An antibody Fv modelled against a DUF202 domain-containing protein

A phenylalanine, set among arginines on a helix near the N terminus, marked the binding site on the target, a DUF202 domain-containing protein from Luteitalea sp. A later helical segment completed the site. All structures and binding outcomes described here were computed, not measured.

Target sequence: MNRTLLLFWLRRFAIIFVSAGLGLGLVERAQQGSAASYASVVAWSALAAGVAASLATYWAYKRSCALPPRSSDGKS

Starting Fv: VH: QVQLKQSGPGLVQPGGSLSITCTVSGFSLTDSAVHWVRQSPGKGLEWLGVIDLEGFADYNTPFTSRLSINKDNSKSQVFFKMNSLQSNDTAIYYCARQKNIADDYFDYWGQGTLVTVSA VL: DIQMTQSPVILSVSPGERVSFSCRASQSISNNLHWYQQRTNGSPRLLIKYANQLVSGIPSRFSGSGSGTDFTLSINSVESEDIADYYCQQSNLGAVTFGAGTKLELK

Modelled complex:
Amino acid sequence: MNRTLLLFWLRRFAIIFVSAGLGLGLVERAQQGSAASYASVVAWSALAAGVAASLATYWAYKRSCALPPRSSDGKS
Amino acid sequence: QVQLKQSGPGLVQPGGSLSITCTVSGFSLTDSAVHWVRQSPGKGLEWLGVIDLEGFADYNTPFTSRLSINKDNSKSQVFFKMNSLQSNDTAIYYCARQKNIADDYFDYWGQGTLVTVSA
Amino acid sequence: DIQMTQSPVILSVSPGERVSFSCRASQSISNNLHWYQQRTNGSPRLLIKYANQLVSGIPSRFSGSGSGTDFTLSINSVESEDIADYYCQQSNLGAVTFGAGTKLELK
Repeated sequence: MNRTLLLFWLRRFAIIFVSAGLGLGLVERAQQGSAASYASVVAWSALAAGVAASLATYWAYKRSCALPPRSSDGKS
Repeated sequence: QVQLKQSGPGLVQPGGSLSITCTVSGFSLTDSAVHWVRQSPGKGLEWLGVIDLEGFADYNTPFTSRLSINKDNSKSQVFFKMNSLQSNDTAIYYCARQKNIADDYFDYWGQGTLVTVSA
Repeated sequence: DIQMTQSPVILSVSPGERVSFSCRASQSISNNLHWYQQRTNGSPRLLIKYANQLVSGIPSRFSGSGSGTDFTLSINSVESEDIADYYCQQSNLGAVTFGAGTKLELK
């Protein structure tokens, strides 16, 4: 695994994990109050972050591989 | 067609700063990373750092304190700045393209910028 | 960092001969090894990616082999335009590193 790919994936994972964790955590707190359990929140946040980071990485890769159609006006 | 064009050669006094502009064409800096590599008689080809498609820079450890890489996507320009140059920093400096984040080879290179640090 | 060792330092061959360049990594890099050509006063030019994949536009006389730590670039019939320095490169999780190069010259 190359360094650029790993760093790109990790940044995406971290952002989404924190964002999803805060969002799902607030929902869990609101629904359960003091009885809230955050193990499921962490697990789903990690899954969502992993999937989303992987899709973002795939899309970035696909976008770079789409040469040369990006240079043509009406002739491709 | 992919091209990387570098600003011209420089003469730098010891302790001075080096600035090189790499202007790219035929691809978008939002899709590709640009690396910087120098070539000297003493150390051969030496990787200096990279700026990725999102604009985050990563530097080889010896250069972290004195190297800064930035870019302007709308101008298709990558900016290399290195401070505190000494005589052993005399080299040819290249910018090179990493086509996409999954492929870790450099398919297109700039013409090189000779930088001489006079004693 | 992964050290890349190229041998020999200089290869002297006659036109039409087969030549091989050696590159050895200090630890396994799987197939993450790329070969470059640099002619006098030129920039590096990518020849082979991922140990054995010929880049579009590179003559078919060039080939690559190897995996793990030992890699070989071969030219099956050397031509005068092949006079150059040849470098291997890796970029695993550490810093990108290059071999010291092998100079090809004709007798």

Residues are numbered sequentially along each chain, without an antibody numbering scheme. Each variant was built on and compared with the baseline, the best design up to that point.

(1) Heavy Asp104 to Pro was paired with light Asn32 to Arg. The aspartate, in CDR-H3, lay against target Asn2, while the asparagine had no persistent contact. Modelling suggested poorer binding, and no reliable pose emerged. Proline may have constrained the loop, or arginine may have been unwelcome near a basic site.

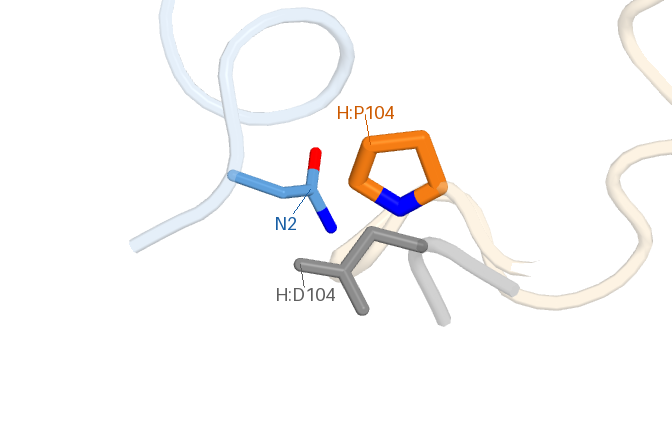
Heavy Asp104 to Pro, overlaid on the baseline pose near target Asn2, with the old side chain gray, the new one orange and target residues blue. Throughout, dashed lines are the polar contacts of just the one model drawn; the description keeps to bonds found in a majority of the models.

(2) Heavy Ser32 to His was paired with heavy Glu54 to Asp. The serine made no lasting contact; the glutamate, in CDR-H2, rested on target Phe8 and formed salt bridges with Arg11 and Arg12. This mutant was predicted to bind more avidly and became the baseline. His32 reached target Ser64, and Asp54 kept the glutamate's partners. The added contact or the shorter, less flexible acid could have been responsible.

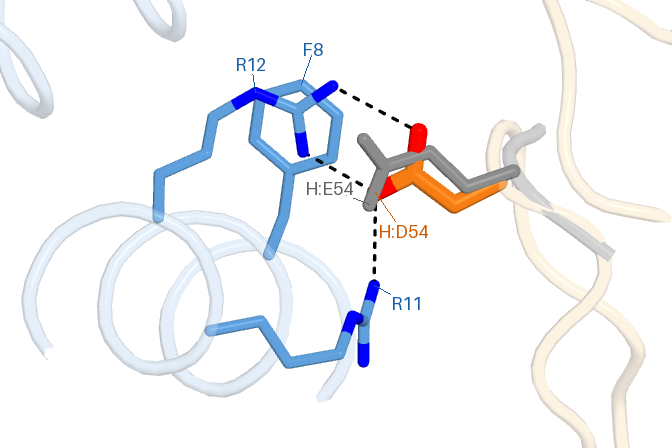
Heavy Glu54 to Asp with target Phe8, Arg11 and Arg12.

(3) Heavy Asp52 to Asn and heavy Asp104 to Asn replaced, respectively, a salt-bridge partner of target Arg11 and a neighbour of target Asn2. Predicted binding fell sharply, and the Fv could not be placed with confidence. Asparagine preserves aspartate's size but not its charge, so one or both charges probably mattered.

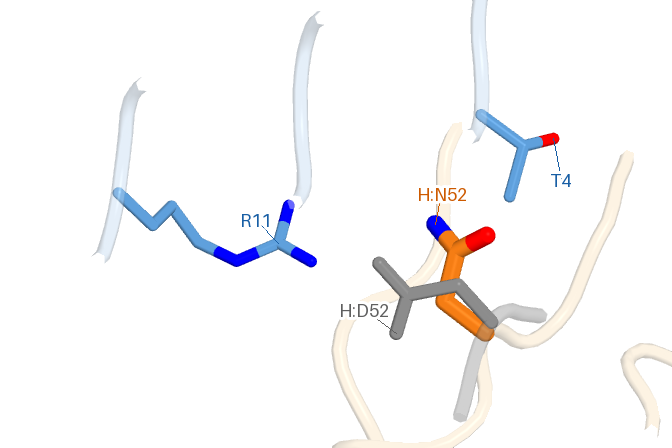
Heavy Asp52 to Asn, overlaid on the baseline pose, with target Thr4 and Arg11.

(4) Heavy Ala102 to Tyr was combined with light Gly94 to Tyr. The alanine, in CDR-H3, touched target Tyr61 and hydrogen-bonded to Asn2 through its backbone; the glycine, in CDR-L3, only grazed target Arg3. Carrying both tyrosines, the Fv was expected to attach more firmly, and it became the baseline. Heavy Tyr102 lay across target Leu5, Thr57 and Tyr61, and light Tyr94 met target Asn2. The pose shifted, with heavy Asp104 gaining a hydrogen bond to Asn2 as heavy Ile101 lost one. The larger rings plausibly buried more surface, though their contributions were not separated.

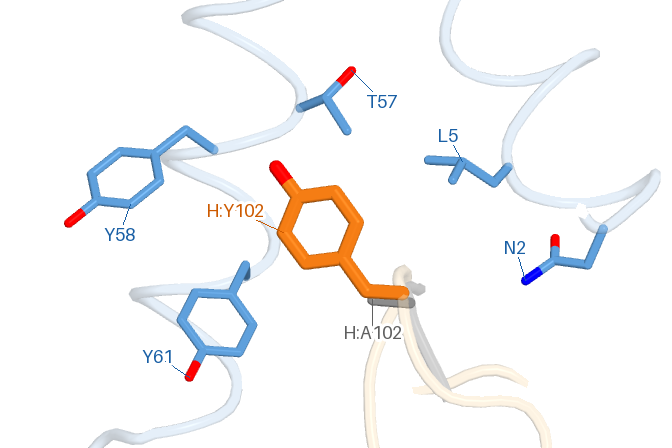
Heavy Ala102 to Tyr with target Asn2, Leu5, Thr57, Tyr58 and Tyr61.

(5) Heavy Gly26 to Leu accompanied heavy Asp104 to Tyr. The glycine had no regular target contact, whereas the aspartate now hydrogen-bonded to target Asn2. The pair was judged a large loss for predicted binding and gave no dependable pose. Tyrosine may have crowded the target's N terminus, or losing glycine may have strained CDR-H1.

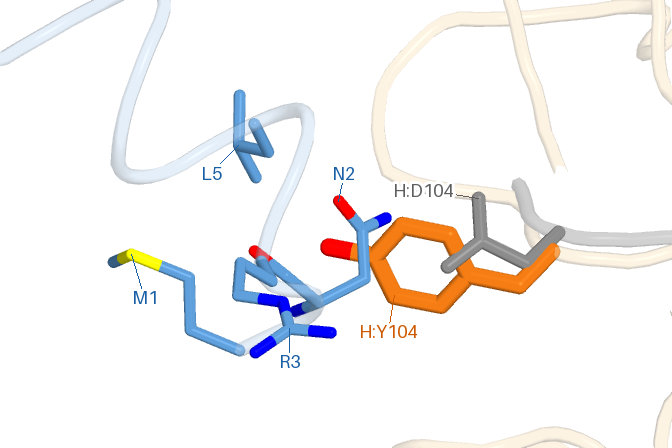
Heavy Asp104 to Tyr, overlaid on the baseline pose, with target Met1, Asn2, Arg3 and Leu5.

(6) Heavy Asp52 to Arg was combined with heavy Ile101 to Phe. The aspartate paired with target Arg11, and the isoleucine sat among target Leu5, Phe8, Thr57 and Tyr61. The calculation suggested much poorer binding, with the pose unresolved. Charge reversal opposite Arg11 was probably repulsive, and the ring may have fitted the isoleucine's space badly.

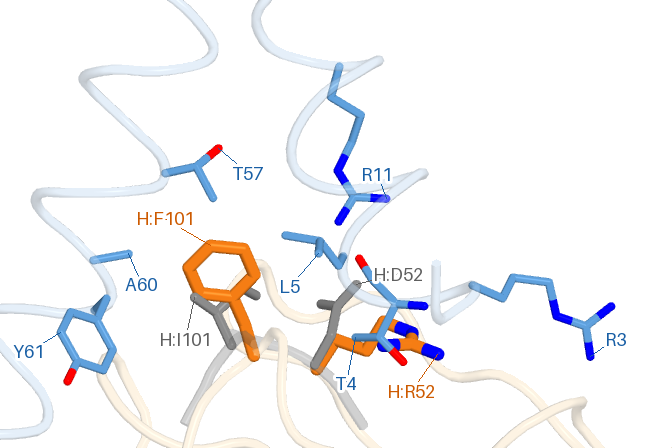
Heavy Ile101 to Phe and Asp52 to Arg, overlaid on the baseline pose, with target residues including Leu5, Arg11, Thr57 and Tyr61.

(7) Heavy Ile101 to Ser was paired with light Tyr94 to Arg. The isoleucine occupied the same largely nonpolar patch, and the tyrosine touched target Asn2. The mutant was predicted to bind far less avidly and had no trustworthy pose. Serine would leave the patch underfilled, while arginine would bring positive charge near target Arg3.

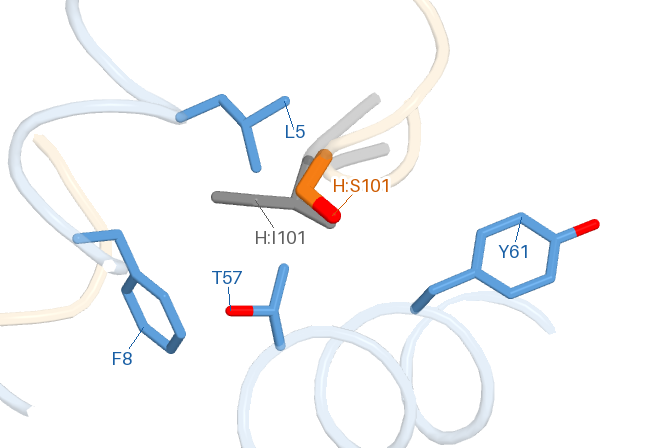
Heavy Ile101 to Ser, overlaid on the baseline pose, with target Leu5, Phe8, Thr57 and Tyr61.

(8) Heavy Ser28 to Met, in CDR-H1, and light Ala95 to Ser, in CDR-L3, altered residues with no sustained target contact. Predicted binding rose, and both mutations entered the baseline. Neither new residue engaged the target, but the pose moved. Heavy Gln98 hydrogen-bonded to target Thr4, heavy Asp31 met target Ser64, and heavy Ile101 regained its backbone bond to target Asn2. That asparagine lost its hydrogen bond to heavy Asp104 and its contact with light Tyr94. Any benefit was presumably indirect.

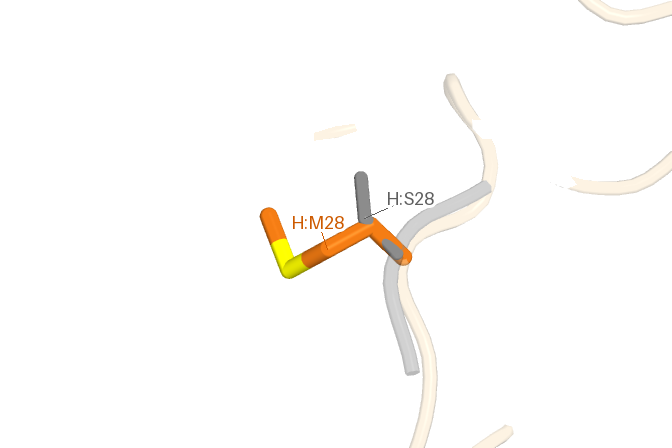
Heavy Ser28 to Met, with no target residue near enough to be drawn.

(9) Heavy Asp31 to Leu and heavy Asp58 to Asn changed the salt-bridge partners of target Arg63 and Arg3, respectively; Asp31 also touched target Ser64. The Fv was expected to attach about as firmly as before, and the baseline was retained. Both new residues stayed against the same neighbours without the salt bridges, and light Leu93 lost a backbone hydrogen bond to target Arg3. These two charges appeared dispensable, unless leucine packing offset a loss.

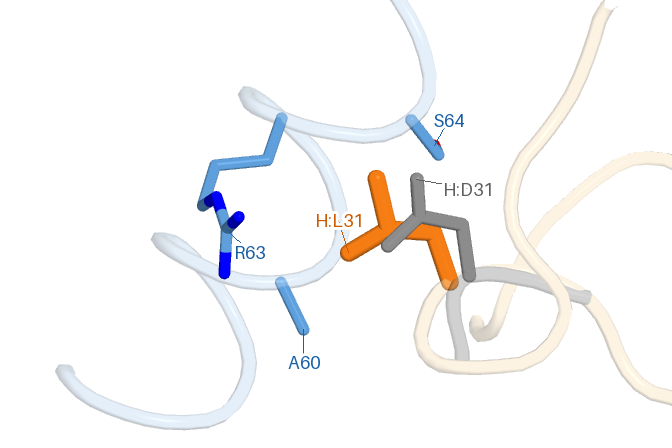
Heavy Asp31 to Leu with target Ala60, Arg63 and Ser64.

(10) Heavy His32 to Arg was combined with heavy Phe56 to Asn. The histidine rested on target Ser64 and the phenylalanine on target Arg11. The combination counted as a major setback for predicted binding. Each new residue hydrogen-bonded to its predecessor's partner, but heavy Asp54 lost its salt bridge to Arg11, and heavy Asp31 lost packing against target Arg63 and Ser64. The new bonds apparently could not repay these losses or the removal of an aromatic face from the arginine.

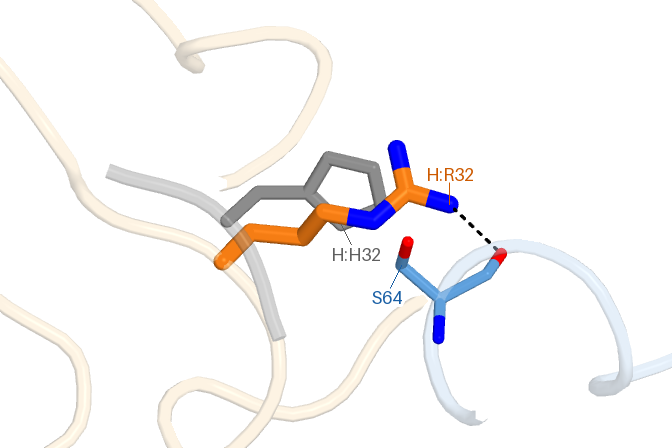
Heavy His32 to Arg with target Ser64.

(11) Heavy Asp58 to Asn was paired with heavy Gln98 to Asp. The aspartate formed a salt bridge with target Arg3, and the glutamine hydrogen-bonded to target Thr4. Modelling indicated much weaker binding and yielded no credible pose. Because Asn58 had been tolerated in variant 9, suspicion fell on Asp98, whose shorter, charged side chain may not have reached Thr4.

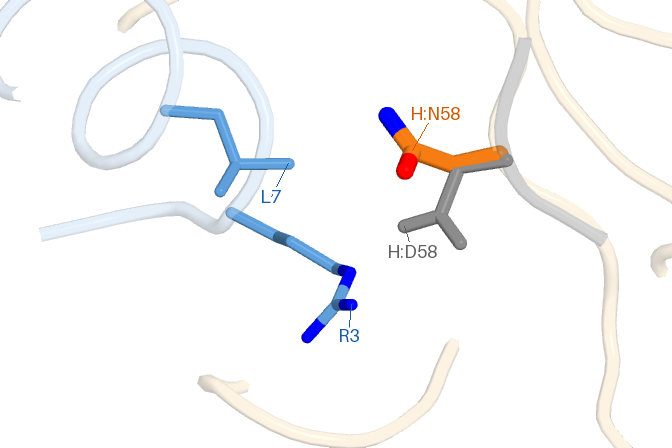
Heavy Asp58 to Asn, overlaid on the baseline pose, with target Arg3 and Leu7.

(12) Heavy Asp58 to Ile accompanied heavy Ile101 to Tyr. Asp58 paired with target Arg3, while Ile101 contacted target Thr4, Leu5, Phe8, Thr57 and Tyr61 and bonded to Asn2 through its backbone. This mutant was expected to bind far less avidly, and its placement was uncertain. Together with the phenylalanine and serine variants, it suggested a space suited to a medium aliphatic side chain, although each carried a second mutation.

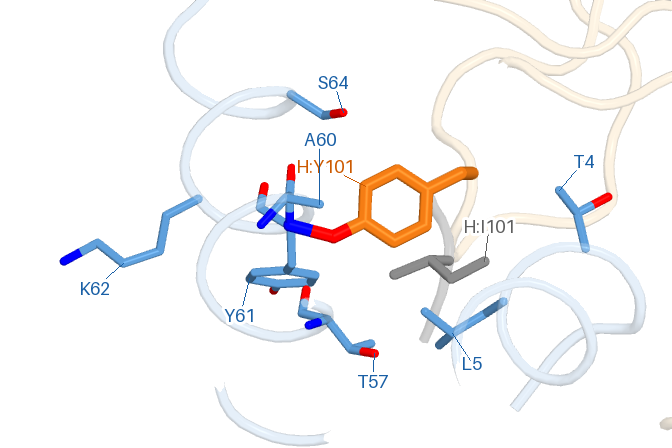
Heavy Ile101 to Tyr with target residues including Thr4, Leu5, Thr57 and Tyr61.

(13) Heavy Leu53 to Arg was combined with heavy Asn100 to Gln. The leucine lay on target Phe8 and the asparagine on target Tyr61. Predicted binding dropped steeply. Both contacts survived, and Arg53 and Gln100 added hydrogen bonds to the target's Ala60 backbone and Ser64, respectively. However, heavy Asp31, His32 and Ile101 lost packing against target Arg63, Ser64 and Thr57, respectively. The longer side chains may have displaced their neighbours, with arginine also adding unfavourable charge.

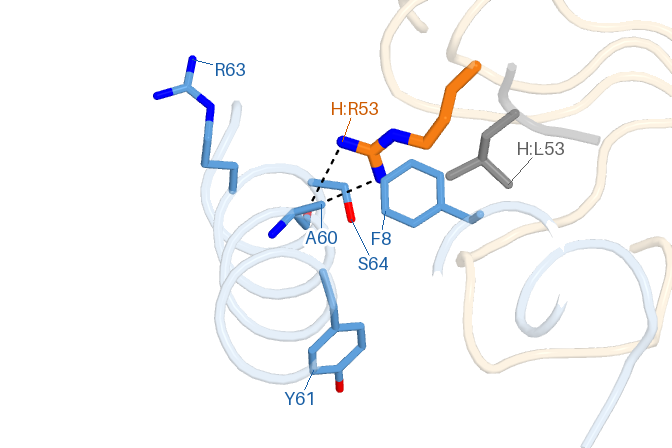
Heavy Leu53 to Arg with target Phe8, Ala60, Tyr61, Arg63 and Ser64.

(14) Heavy Phe27 to Leu was paired with heavy Leu53 to Ile. The phenylalanine only brushed target Pro68, and the leucine touched target Phe8. With these mutations, the Fv was predicted to attach less firmly. Leu27 made no stable contact, Ile53 remained on Phe8, and the hydrogen bond from heavy Gln98 to target Thr4 disappeared. These modest changes did not clearly explain the result.

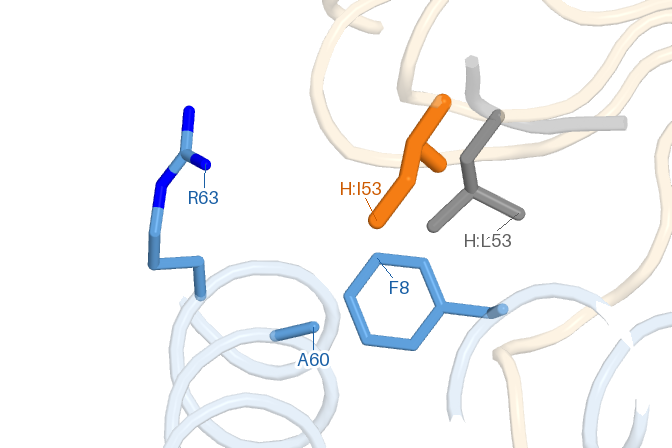
Heavy Leu53 to Ile with target Phe8, Ala60 and Arg63.

(15) Heavy Asp54 to Gly was combined with heavy Phe56 to Trp. The aspartate touched target Phe8 and bridged to Arg11 and Arg12; the phenylalanine lay against Arg11. The pair was rated a loss for predicted binding. Trp56 still covered Arg11, but Gly54 made no lasting contact, and heavy Tyr102 lost a hydrogen bond to the backbone of target Tyr58. Removal of two salt bridges was the likeliest cause.

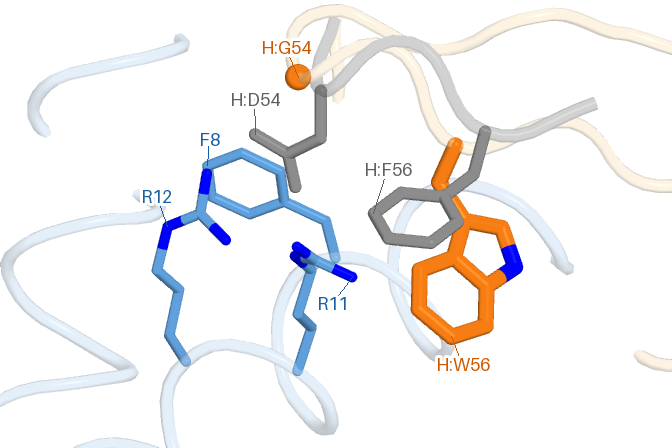
Heavy Asp54 to Gly and Phe56 to Trp with target Phe8, Arg11 and Arg12.

The best design was variant 8, which carried heavy Met28, His32, Asp54 and Tyr102 with light Tyr94 and Ser95. It was predicted to bind far better than the starting Fv, and its interface was modelled with moderate confidence.

Final Fv: VH: QVQLKQSGPGLVQPGGSLSITCTVSGFMLTDHAVHWVRQSPGKGLEWLGVIDLDGFADYNTPFTSRLSINKDNSKSQVFFKMNSLQSNDTAIYYCARQKNIYDDYFDYWGQGTLVTVSA VL: DIQMTQSPVILSVSPGERVSFSCRASQSISNNLHWYQQRTNGSPRLLIKYANQLVSGIPSRFSGSGSGTDFTLSINSVESEDIADYYCQQSNLYSVTFGAGTKLELK

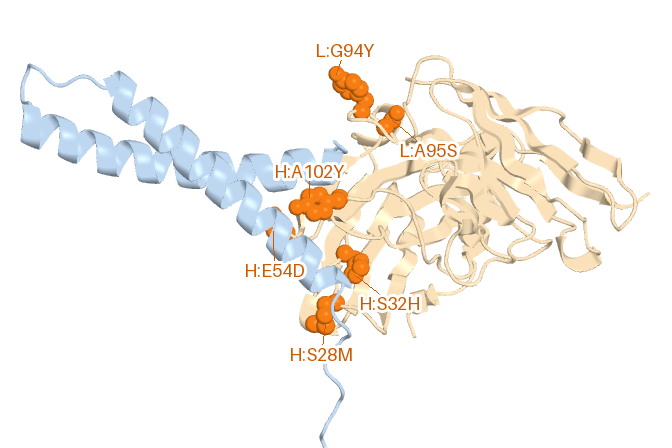
The final complex, with the target pale blue, the Fv pale orange and side chains that differ from the start as orange spheres.

Although every mutation was tested in a pair, the predictions favoured two main anchors. At target Arg11 and Arg12, they favoured acids at heavy 52 and 54, with an aromatic ring at heavy 56. At target Leu5, Phe8, Thr57 and Tyr61, they favoured isoleucine at heavy 101, flanked by tyrosine at heavy 102 and leucine at heavy 53. Around target Asn2, Thr4 and Ser64, they supported keeping heavy Asp104, Gln98 and His32, while the charges at heavy 31 and 58 seemed more negotiable. They argued against adding arginine near this basic site, resizing heavy 101, or trading established packing for extra hydrogen bonds.